# Antibody side chains at a basic loop surface of an Ada metal-binding domain

The site on this target, an Ada DNA repair metal-binding domain-containing protein from Hyphomicrobiales, is mostly loop and rich in arginine and lysine. These long, flexible side chains end in a positive charge but have nonpolar stems, so a binder can meet each with an acid, a hydrophobic surface or both. The problem is which partner belongs where.

Target sequence: MSKSPANLHRALDEAACWQAVQTRDKTADGQFWYGVRTTGVFCRPHCPSRPARRENVTFHATRAEAIEAGYRPCKRCKPDDERR

Starting antibody Fv: VH: QVQLVQSGAEVKKPGASVKVSCETSGYIFTDSGSSWVRQAPGHGLEWMGWIFPIDGDTNYAQKLQGRVTMTTDTSTSTAYMELRSLRSDDTAVYYCARSRDQSLNMAYWGQGTLVTVSS VL: DIQMTQSPSSVSASVGDRVTITCRASQGIKFFLAWFQHKPGKAPKLLIYAADTLQSGVPSRFSGSGSGTDFTLTISSLQPEDFATYYCQQTSGKTGTFGQGTRLEIK

Predicted structure:
């Protein structure tokens, strides 16, 4: 049987993603991005902004998915900036 | 306490320009963006665009592209909206609005600036 | 740009009534929807953002619901101070388009 599109096998472990956000884990950079429902922005895992409550956070495997979901790039962590 | 104080009312002729200011106090100016909204008499609210002071990023309503410029001065915590080539249908109350965070949620509003365009 | 269509254009109601105002987006905007109250001579007031989140200081008689393209503002029991014009606004992506407004008048 044909597999789902490639993006489906990139399903994220949300508990691990949330822990990376809570600890501002820089090693998670580029592994996922997170959207904040209440501010409408998406961020890198190590963003210096205080995270919202877990219930307002969504995780995204790519920047494109976050943008398509309607989020704007955070101005603090600049998740749309490819420089390292 | 967050306050947004706008410049005073203006009367302009068609073809002129207007620049409305919006000074923020009680909050860190670079933590959020400024949105601009206007309301012509007898009409609803019209979104004009936004600017983020931290990097100067802007986005304008399509119908205003080419006529509007939004800028900021971080040393005075002031956002500006300039509308050029004024027409009589640009007569409106112009508002600035801001959030405490990077959202575009318009939680705090200036008092409004009446701009009248008449010959 | 995304178009926002409100209905009804106006509604007459009495103090104590339950009022529902709807807003329809021309394309899916998920939960990126805000509601505002606007009275003549005053700045607009944010009531609800993210479709259903009540802004601080707004009475609990106001509520929002919906997602995707269809959204509703409900006032569960009208008070005299609620007579105003109400606007929805999409906040998806990079724009902030308003609906045309719904005028709520005293009967």
């Amino acid at each position: 049987m044909s597999k789902s599109p490639a993006n489906l096998h990139r399903a994220l472990d949300e508990a691990a993603c949330w822990q990376a956000v809570q600890t501002r884990d820089k090693t998670a950079d580029g592994q996922f991005w997170y959207g904040v429902r209440t501010t409408g922005v998406f961020c890198r895992p190590h963003c210096p902004s205080r995270p919202a409550r877990r219930e307002n956070v969504t995780f995204h495997a790519t920047r494109a998915e976050a943008i398509e979901a309607g989020y704007r790039p955070c101005k603090r962590c600049k998740p749309d900036d490819e420089r390292r | 306490q967050v306050q947004l104080v706008q410049s005073g009312a203006e009367v302009k002729k068609p073809g002129a320009s207007v620049k409305v200011s919006c000074e923020t106090s009680g909050y860190i100016f670079t933590d959020s963006g400024s949105s601009w909204v206007r309301q012509a008499p007898g009409h609803g609210l019209e979104w004009m665009g936004w600017i983020f002071p931290i990097d100067g990023d802007t986005n304008y309503a399509q119908k205003l592209q080419g006529r509007v410029t939004m800028t900021t001065d971080t040393s005075t915590s002031t956002a500006y909206m300039e509308l050029r080539s004024l027409r009589s249908d640009d007569t409106a109350v112009y508002y600035c609005a801001r959030s405490r965070d990077q959202s575009l949620n318009m939680a705090y509003w200036g008092q409004g600036t009446l701009v009248t365009v008449s010959s | 740009d995304i178009q926002m269509t409100q209905s009804p254009s106006s509604v007459s109601a009495s103090v104590g009534d339950r009022v529902t105002i709807t807003c329809r987006a021309s394309q899916g905007i998920k939960f990126f929807l805000a509601w505002f109250q606007h009275k003549p001579g005053k700045a607009p007031k944010l009531l609800i953002y993210a479709a259903d989140t009540l802004q601080s200081g707004v009475p609990s008689r106001f509520s929002g619901s919906g997602s995707g393209t269809d959204f509703t503002l409900t006032i569960s029991s009208l008070q005299p101070e609620d007579f105003a014009t109400y606007y929805c606004q999409q906040t998806s992506g990079k724009t902030g388009t308003f609906g045309q407004g719904t005028r709520l008048e005293i009967k």

All structures and outcomes here are computed predictions, and none has been checked by experiment. Numbering is sequential along each chain. H: and L: mark heavy- and light-chain residues, and residues without a prefix belong to the target.

At the start, CDR-H2 gathers around Lys75, CDR-H3 reaches Thr38, Thr39 and the stretch from Arg72 to Lys75, and the light chain covers Arg37, Thr38 and Ala69 to Tyr71. Each variant is made from, and compared with, the best design so far, called the incumbent.

## 1. L:F32D

With L:F32D in CDR-L1, the antibody is predicted to bind more weakly. The phenylalanine ring lies against Gly70 and Tyr71, whereas aspartate only grazes Gly70. A glycine and an aromatic residue offer a surface suited to a flat ring, and a short carboxylate probably cannot cover it.

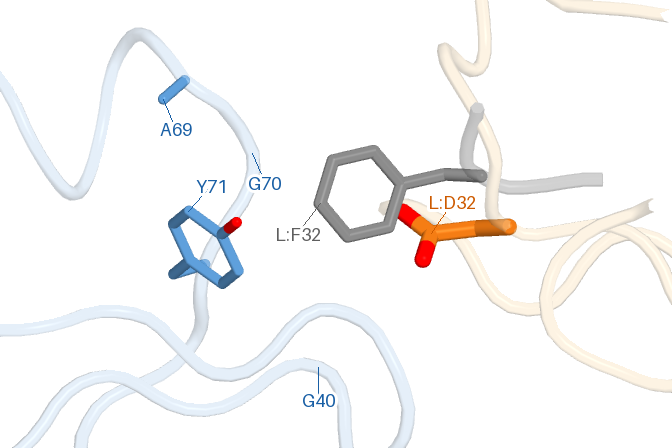
L:F32D near Gly40, Ala69, Gly70 and Tyr71, with the old side chain gray, the new one orange and target residues blue. Here and below, any dashes link polar atoms that lie close in one sampled model; only those that persist from model to model count as bonds in the text.

## 2. H:D101Y

The CDR-H3 change H:D101Y is predicted to weaken binding greatly. Aspartate rests against Thr39, but the tyrosine variant cannot be placed reliably on the target, so its contacts are unknown. The added bulk or the loss of an acid facing a basic surface could be responsible.

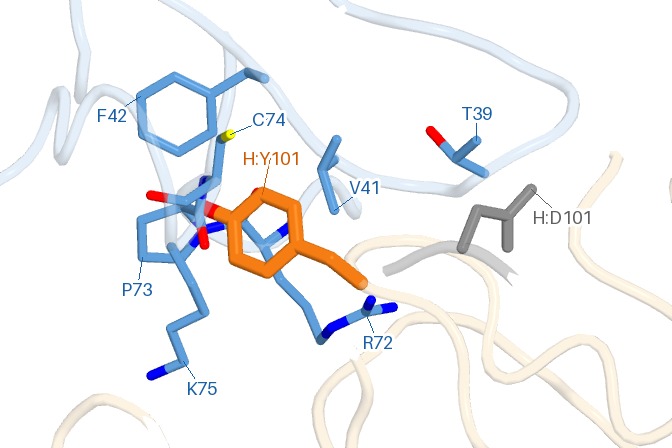
H:D101Y laid onto the earlier design's pose, with Thr39, Val41, Phe42 and Arg72 through Lys75.

## 3. H:L104S

H:L104S, also in CDR-H3, gives a variant predicted to bind more weakly. Leucine sits against Arg72, which serine hardly reaches. This suggests that the arginine is useful here as a packing surface, and that a small polar side chain leaves it uncovered.

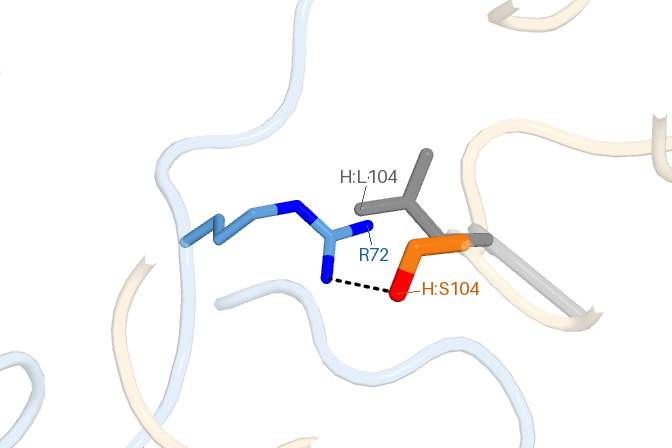
H:L104S beside Arg72.

## 4. L:S92N

Predicted binding is about the same after L:S92N in CDR-L3. Serine has no lasting contact with the target, and the longer asparagine just brushes Gly70, apparently too lightly to matter. The incumbent keeps its serine.

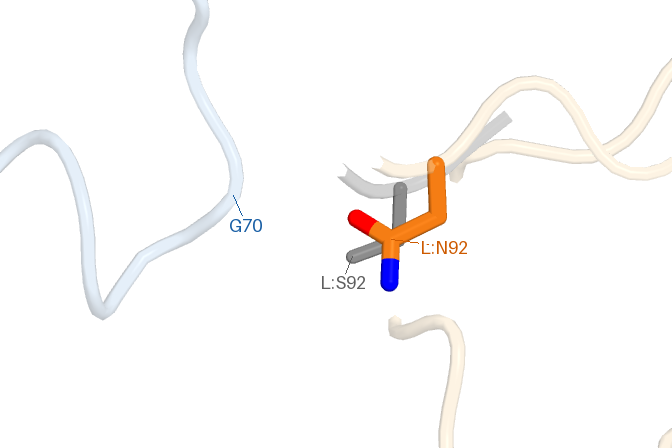
L:S92N beside Gly70.

## 5. H:S103Q

The CDR-H3 variant H:S103Q is predicted to bind more weakly. Serine nestles against Thr39. Glutamine keeps that contact, extends to Thr38 and hydrogen-bonds to its backbone, so the contacts alone do not explain the loss. One possibility is that ordering and desolvating a long amide costs more than the new bond returns.

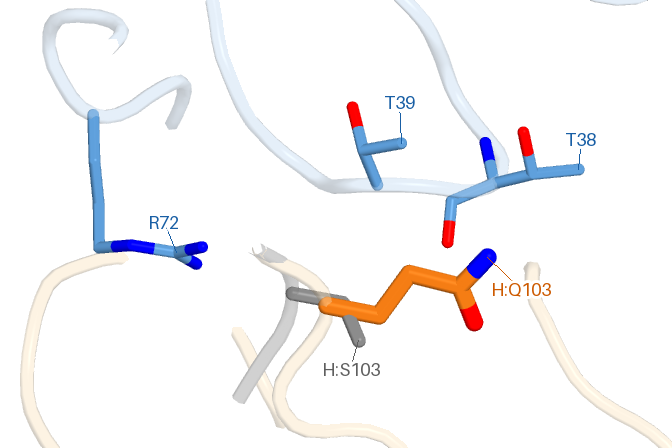
H:S103Q with Thr38, Thr39 and Arg72.

## 6. H:L104P

For H:L104P, the prediction is much weaker binding. The original leucine lies against Arg72, while the proline variant yields no trustworthy arrangement of the complex. Proline restricts the backbone and removes its amide hydrogen, so it may distort CDR-H3 as well as giving up leucine's reach.

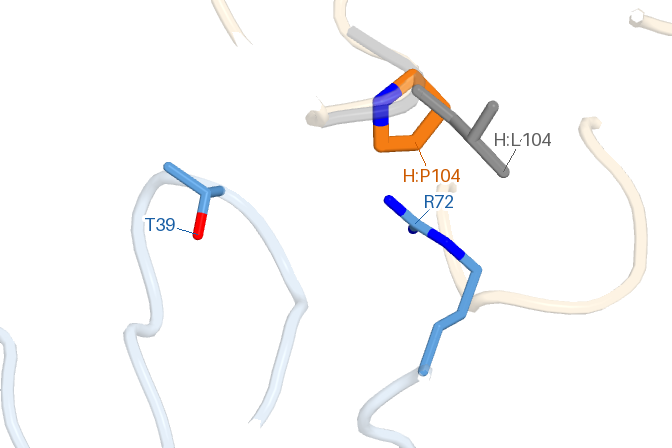
H:L104P with Thr39 and Arg72.

## 7. L:G93P

L:G93P in CDR-L3 is predicted to bind more tightly. Glycine only skims Gly70 and Arg72, whereas the proline ring settles against Arg72. The gain plausibly comes from adding nonpolar surface where there was no side chain, perhaps helped by a stiffer loop. This variant becomes the incumbent.

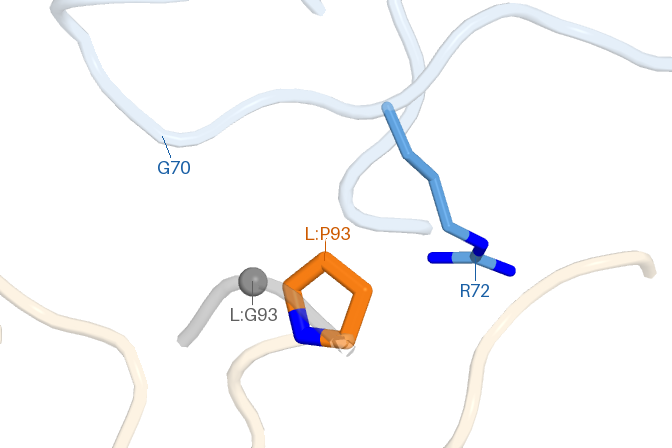
L:G93P with Gly70 and Arg72, the old binder laid onto the new pose.

## 8. L:K30R

Tighter binding is predicted for L:K30R in CDR-L1. In the incumbent, lysine leans on Ala69 and hydrogen-bonds to the backbone of Glu68. Arginine also leans on Ala69 but bonds to that residue's own backbone. The charge is unchanged, so the flat guanidinium group may simply offer better geometry for a backbone carbonyl. The change is carried forward with L:G93P.

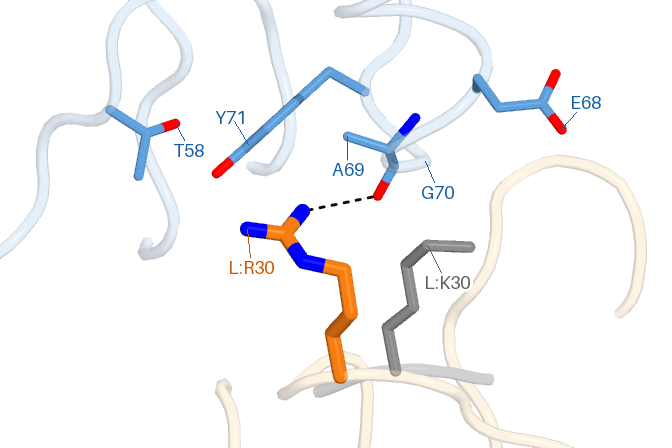
L:K30R with Thr58, Glu68, Ala69, Gly70 and Tyr71.

## 9. L:Y49S

The framework change L:Y49S leaves the antibody predicted to bind more weakly. Tyrosine presses against Thr38, and serine makes no consistent target contact. The ring probably supplies the reach needed to cover the threonine, a reminder that residues outside the CDRs can be part of the interface.

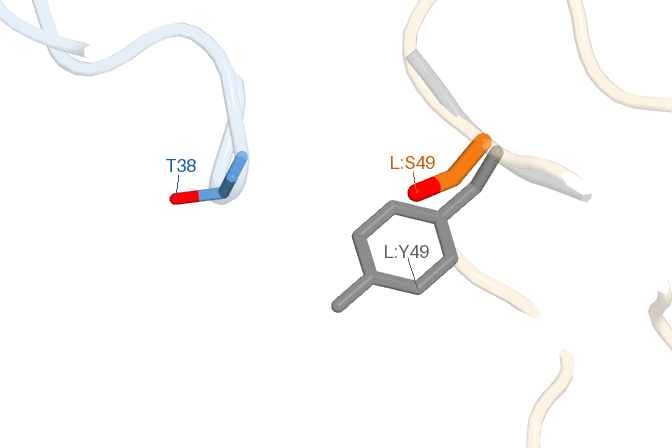
L:Y49S beside Thr38.

## 10. H:D31Y

With H:D31Y in CDR-H1, the variant is predicted to bind far more weakly. Aspartate makes only glancing contact with Lys75 and Arg76. Tyrosine lies against both, but the antibody shifts on the target. The closer contact likely fails to repay the altered fit and the loss of a negative charge beside these basic residues.

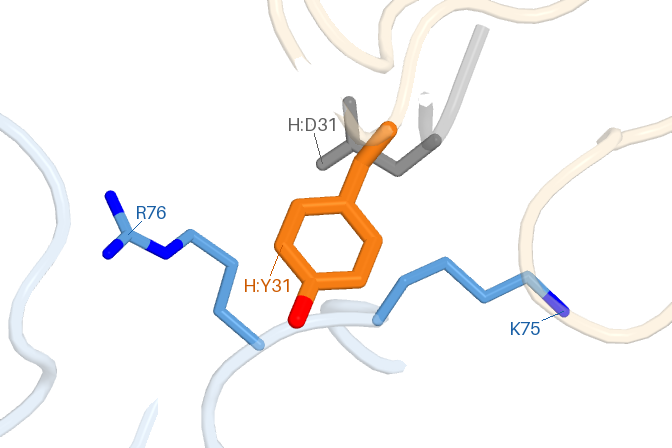
H:D31Y with Lys75 and Arg76.

## 11. H:T30D

H:T30D, next door in CDR-H1, is predicted to tighten binding. Threonine has no persistent target contact, while aspartate forms a salt bridge with Arg76. Elsewhere, H:Phe29 comes to rest against Arg50. Pairing an acid with the arginine is a likely source of the gain. The incumbent now carries L:G93P + L:K30R + H:T30D.

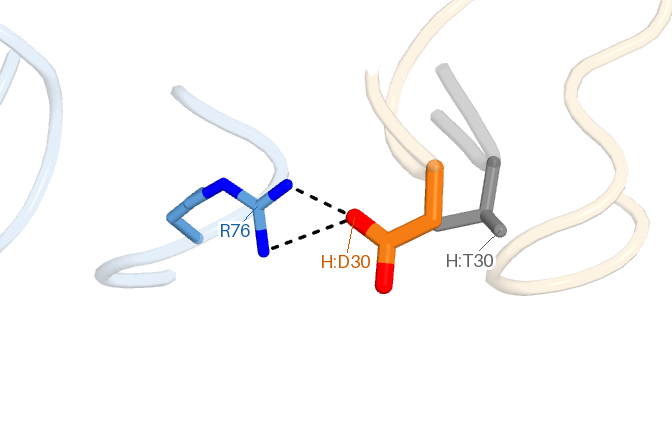
H:T30D beside Arg76.

## 12. H:D101Y

Made on the current incumbent, H:D101Y is predicted to bind more weakly. Here aspartate has only slight contact with Thr39. Tyrosine lies against Arg50, H:Phe29 loses its contact with that residue, and H:Phe52 gains one with Arg72.

The penalty is smaller than in variant 2 but points the same way. Since the aspartate hardly meets the target, its charge or small size probably matters more than its direct contact.

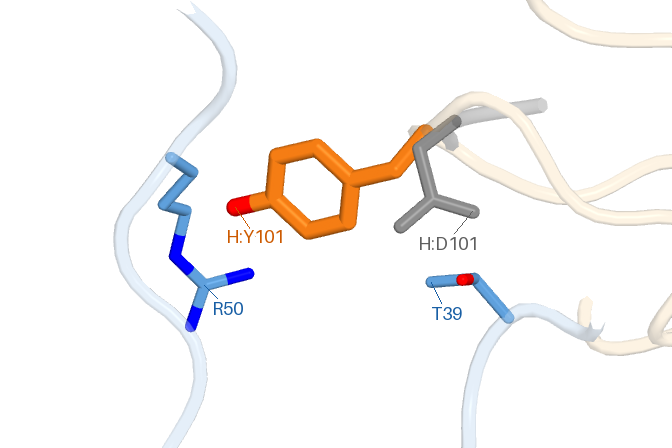
H:D101Y with Thr39 and Arg50.

## 13. H:D57E

H:D57E in CDR-H2 makes little difference to predicted binding. Both acids form a salt bridge with Lys75, whose flexible side chain can presumably accommodate the extra methylene group. Aspartate stays in the incumbent.

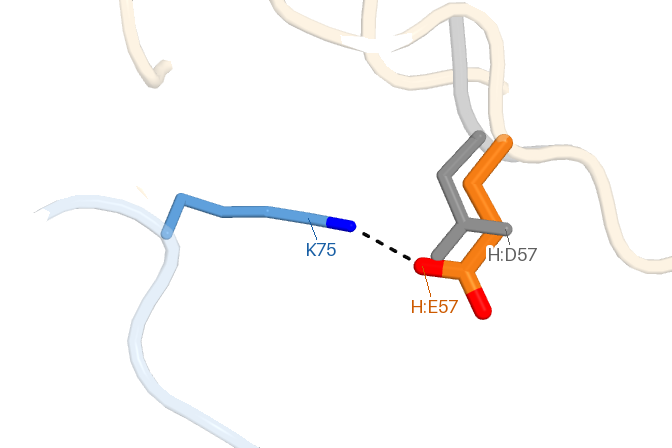
H:D57E beside Lys75.

## 14. H:R100K

The CDR-H3 variant H:R100K is predicted to bind about as tightly as the incumbent. Neither residue engages the target steadily, and the positive charge is preserved, so little seems to change at the interface. The arginine is retained.

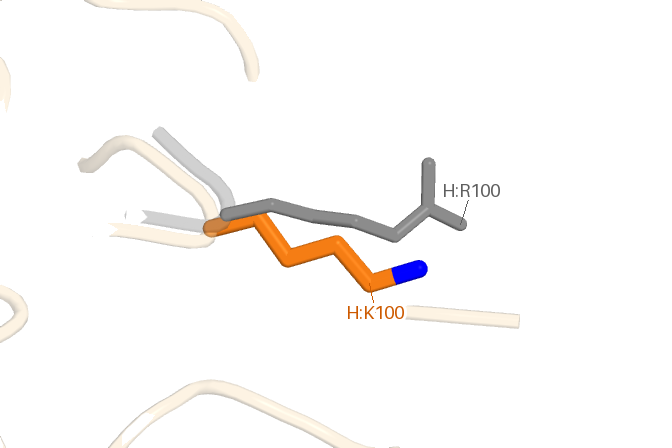
H:R100K, with no target residue close enough to be drawn.

## 15. L:F31Y

After L:F31Y in CDR-L1, predicted binding is essentially unchanged. Phenylalanine lies against Arg37 and Tyr71. Tyrosine keeps the Arg37 contact and meets Tyr71 through a hydrogen bond instead. This looks like an even trade of packing for a polar interaction, and the change is not adopted.

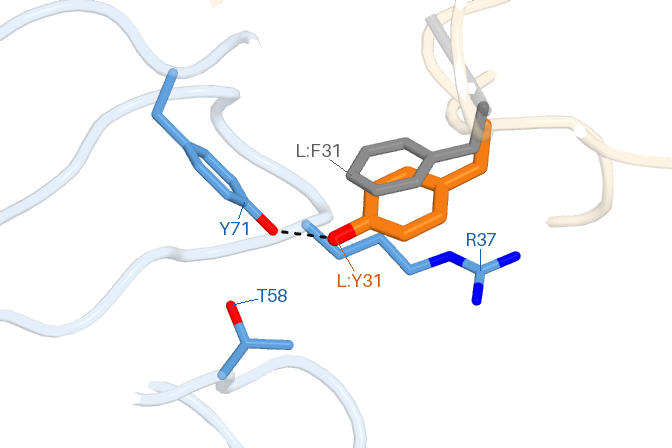
L:F31Y with Arg37, Thr58 and Tyr71.

## 16. H:L104W

H:L104W in CDR-H3 is predicted to bind more weakly. Tryptophan rests against Arg72 just as leucine does, so no lost contact accounts for the result. Taken with the serine and proline variants, it suggests a place shaped for a medium-sized aliphatic side chain, where an indole may be too bulky.

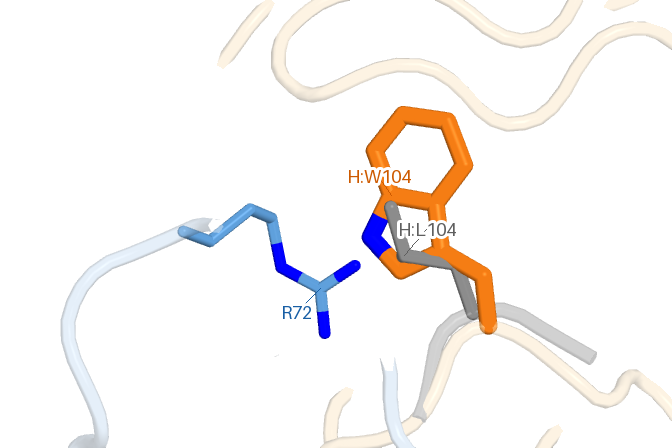
H:L104W beside Arg72.

## 17. H:F29S

Binding is predicted to stay about level with H:F29S in CDR-H1. Phenylalanine sits against Arg50, while serine loses that contact and only brushes Arg76. The Arg50 contact thus appears dispensable, which supports the salt bridge as the main benefit in variant 11. The incumbent is unchanged.

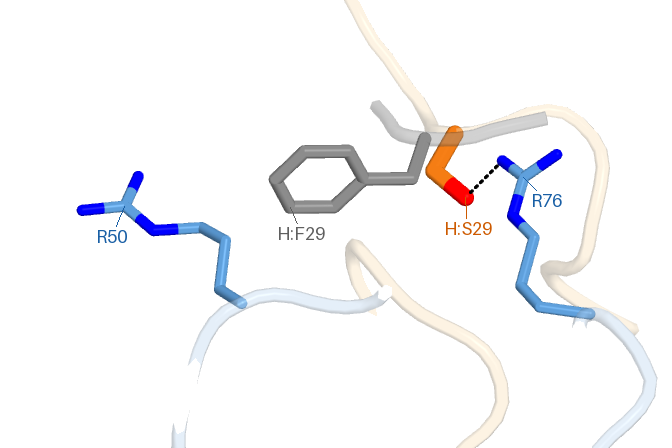
H:F29S with Arg50 and Arg76.

## The final design

The best design is L:G93P + L:K30R + H:T30D. It is predicted to bind much more tightly than the starting antibody, and its interface is modelled with confidence. In this complex, H:Asp31 joins H:Asp30 in salt-bridging Arg76.

Final sequence: VH: QVQLVQSGAEVKKPGASVKVSCETSGYIFDDSGSSWVRQAPGHGLEWMGWIFPIDGDTNYAQKLQGRVTMTTDTSTSTAYMELRSLRSDDTAVYYCARSRDQSLNMAYWGQGTLVTVSS VL: DIQMTQSPSSVSASVGDRVTITCRASQGIRFFLAWFQHKPGKAPKLLIYAADTLQSGVPSRFSGSGSGTDFTLTISSLQPEDFATYYCQQTSPKTGTFGQGTRLEIK

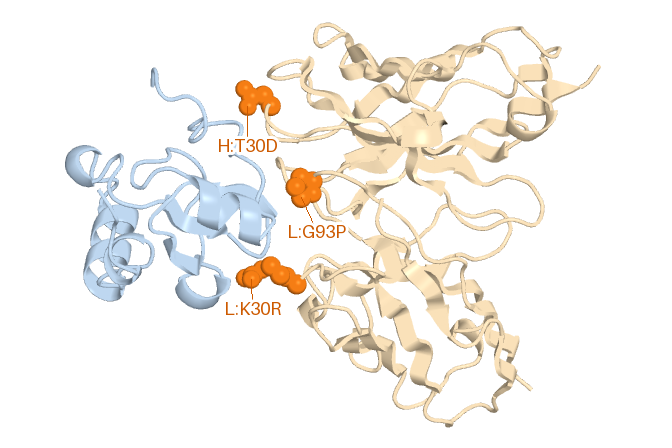
The whole final complex, with the target pale blue, the binder pale orange and side chains that differ from the start as orange spheres.

## What the predictions favor

At Lys75 and Arg76, the predictions favor acids: aspartate at H:30 and H:31 facing Arg76, and either aspartate or glutamate at H:57 facing Lys75. Aspartate is also preferred to tyrosine at H:101.

Arg72 calls for compact nonpolar partners, leucine at H:104 and proline at L:93. The light chain does well with aromatic rings: phenylalanine at L:32 over Gly70 and Tyr71, tyrosine at L:49 against Thr38, and either at L:31 beside Arg37. Arginine is favored over lysine at L:30, by the Ala69 backbone, and serine over glutamine at H:103, by Thr39.

Other interface residues were never varied, so their importance is inferred only from the modelled contacts. H:Phe52, H:Ile54 and H:Asp55 surround Lys75, and H:Gln102 hydrogen-bonds with Arg72 and Lys75. H:Asn105 bonds to the Thr38 backbone, while L:Ala50 and L:Asp52 hold Arg37. Positions H:29, H:100 and L:92 tolerate the substitutions tried.

The changes to avoid are tyrosine for the aspartates at H:31 and H:101, small polar residues at L:32, L:49 and H:104, and proline or tryptophan at H:104. Extra contact alone is a poor guide on this surface: the predictions favor side chains whose size and charge fit the particular spot they face.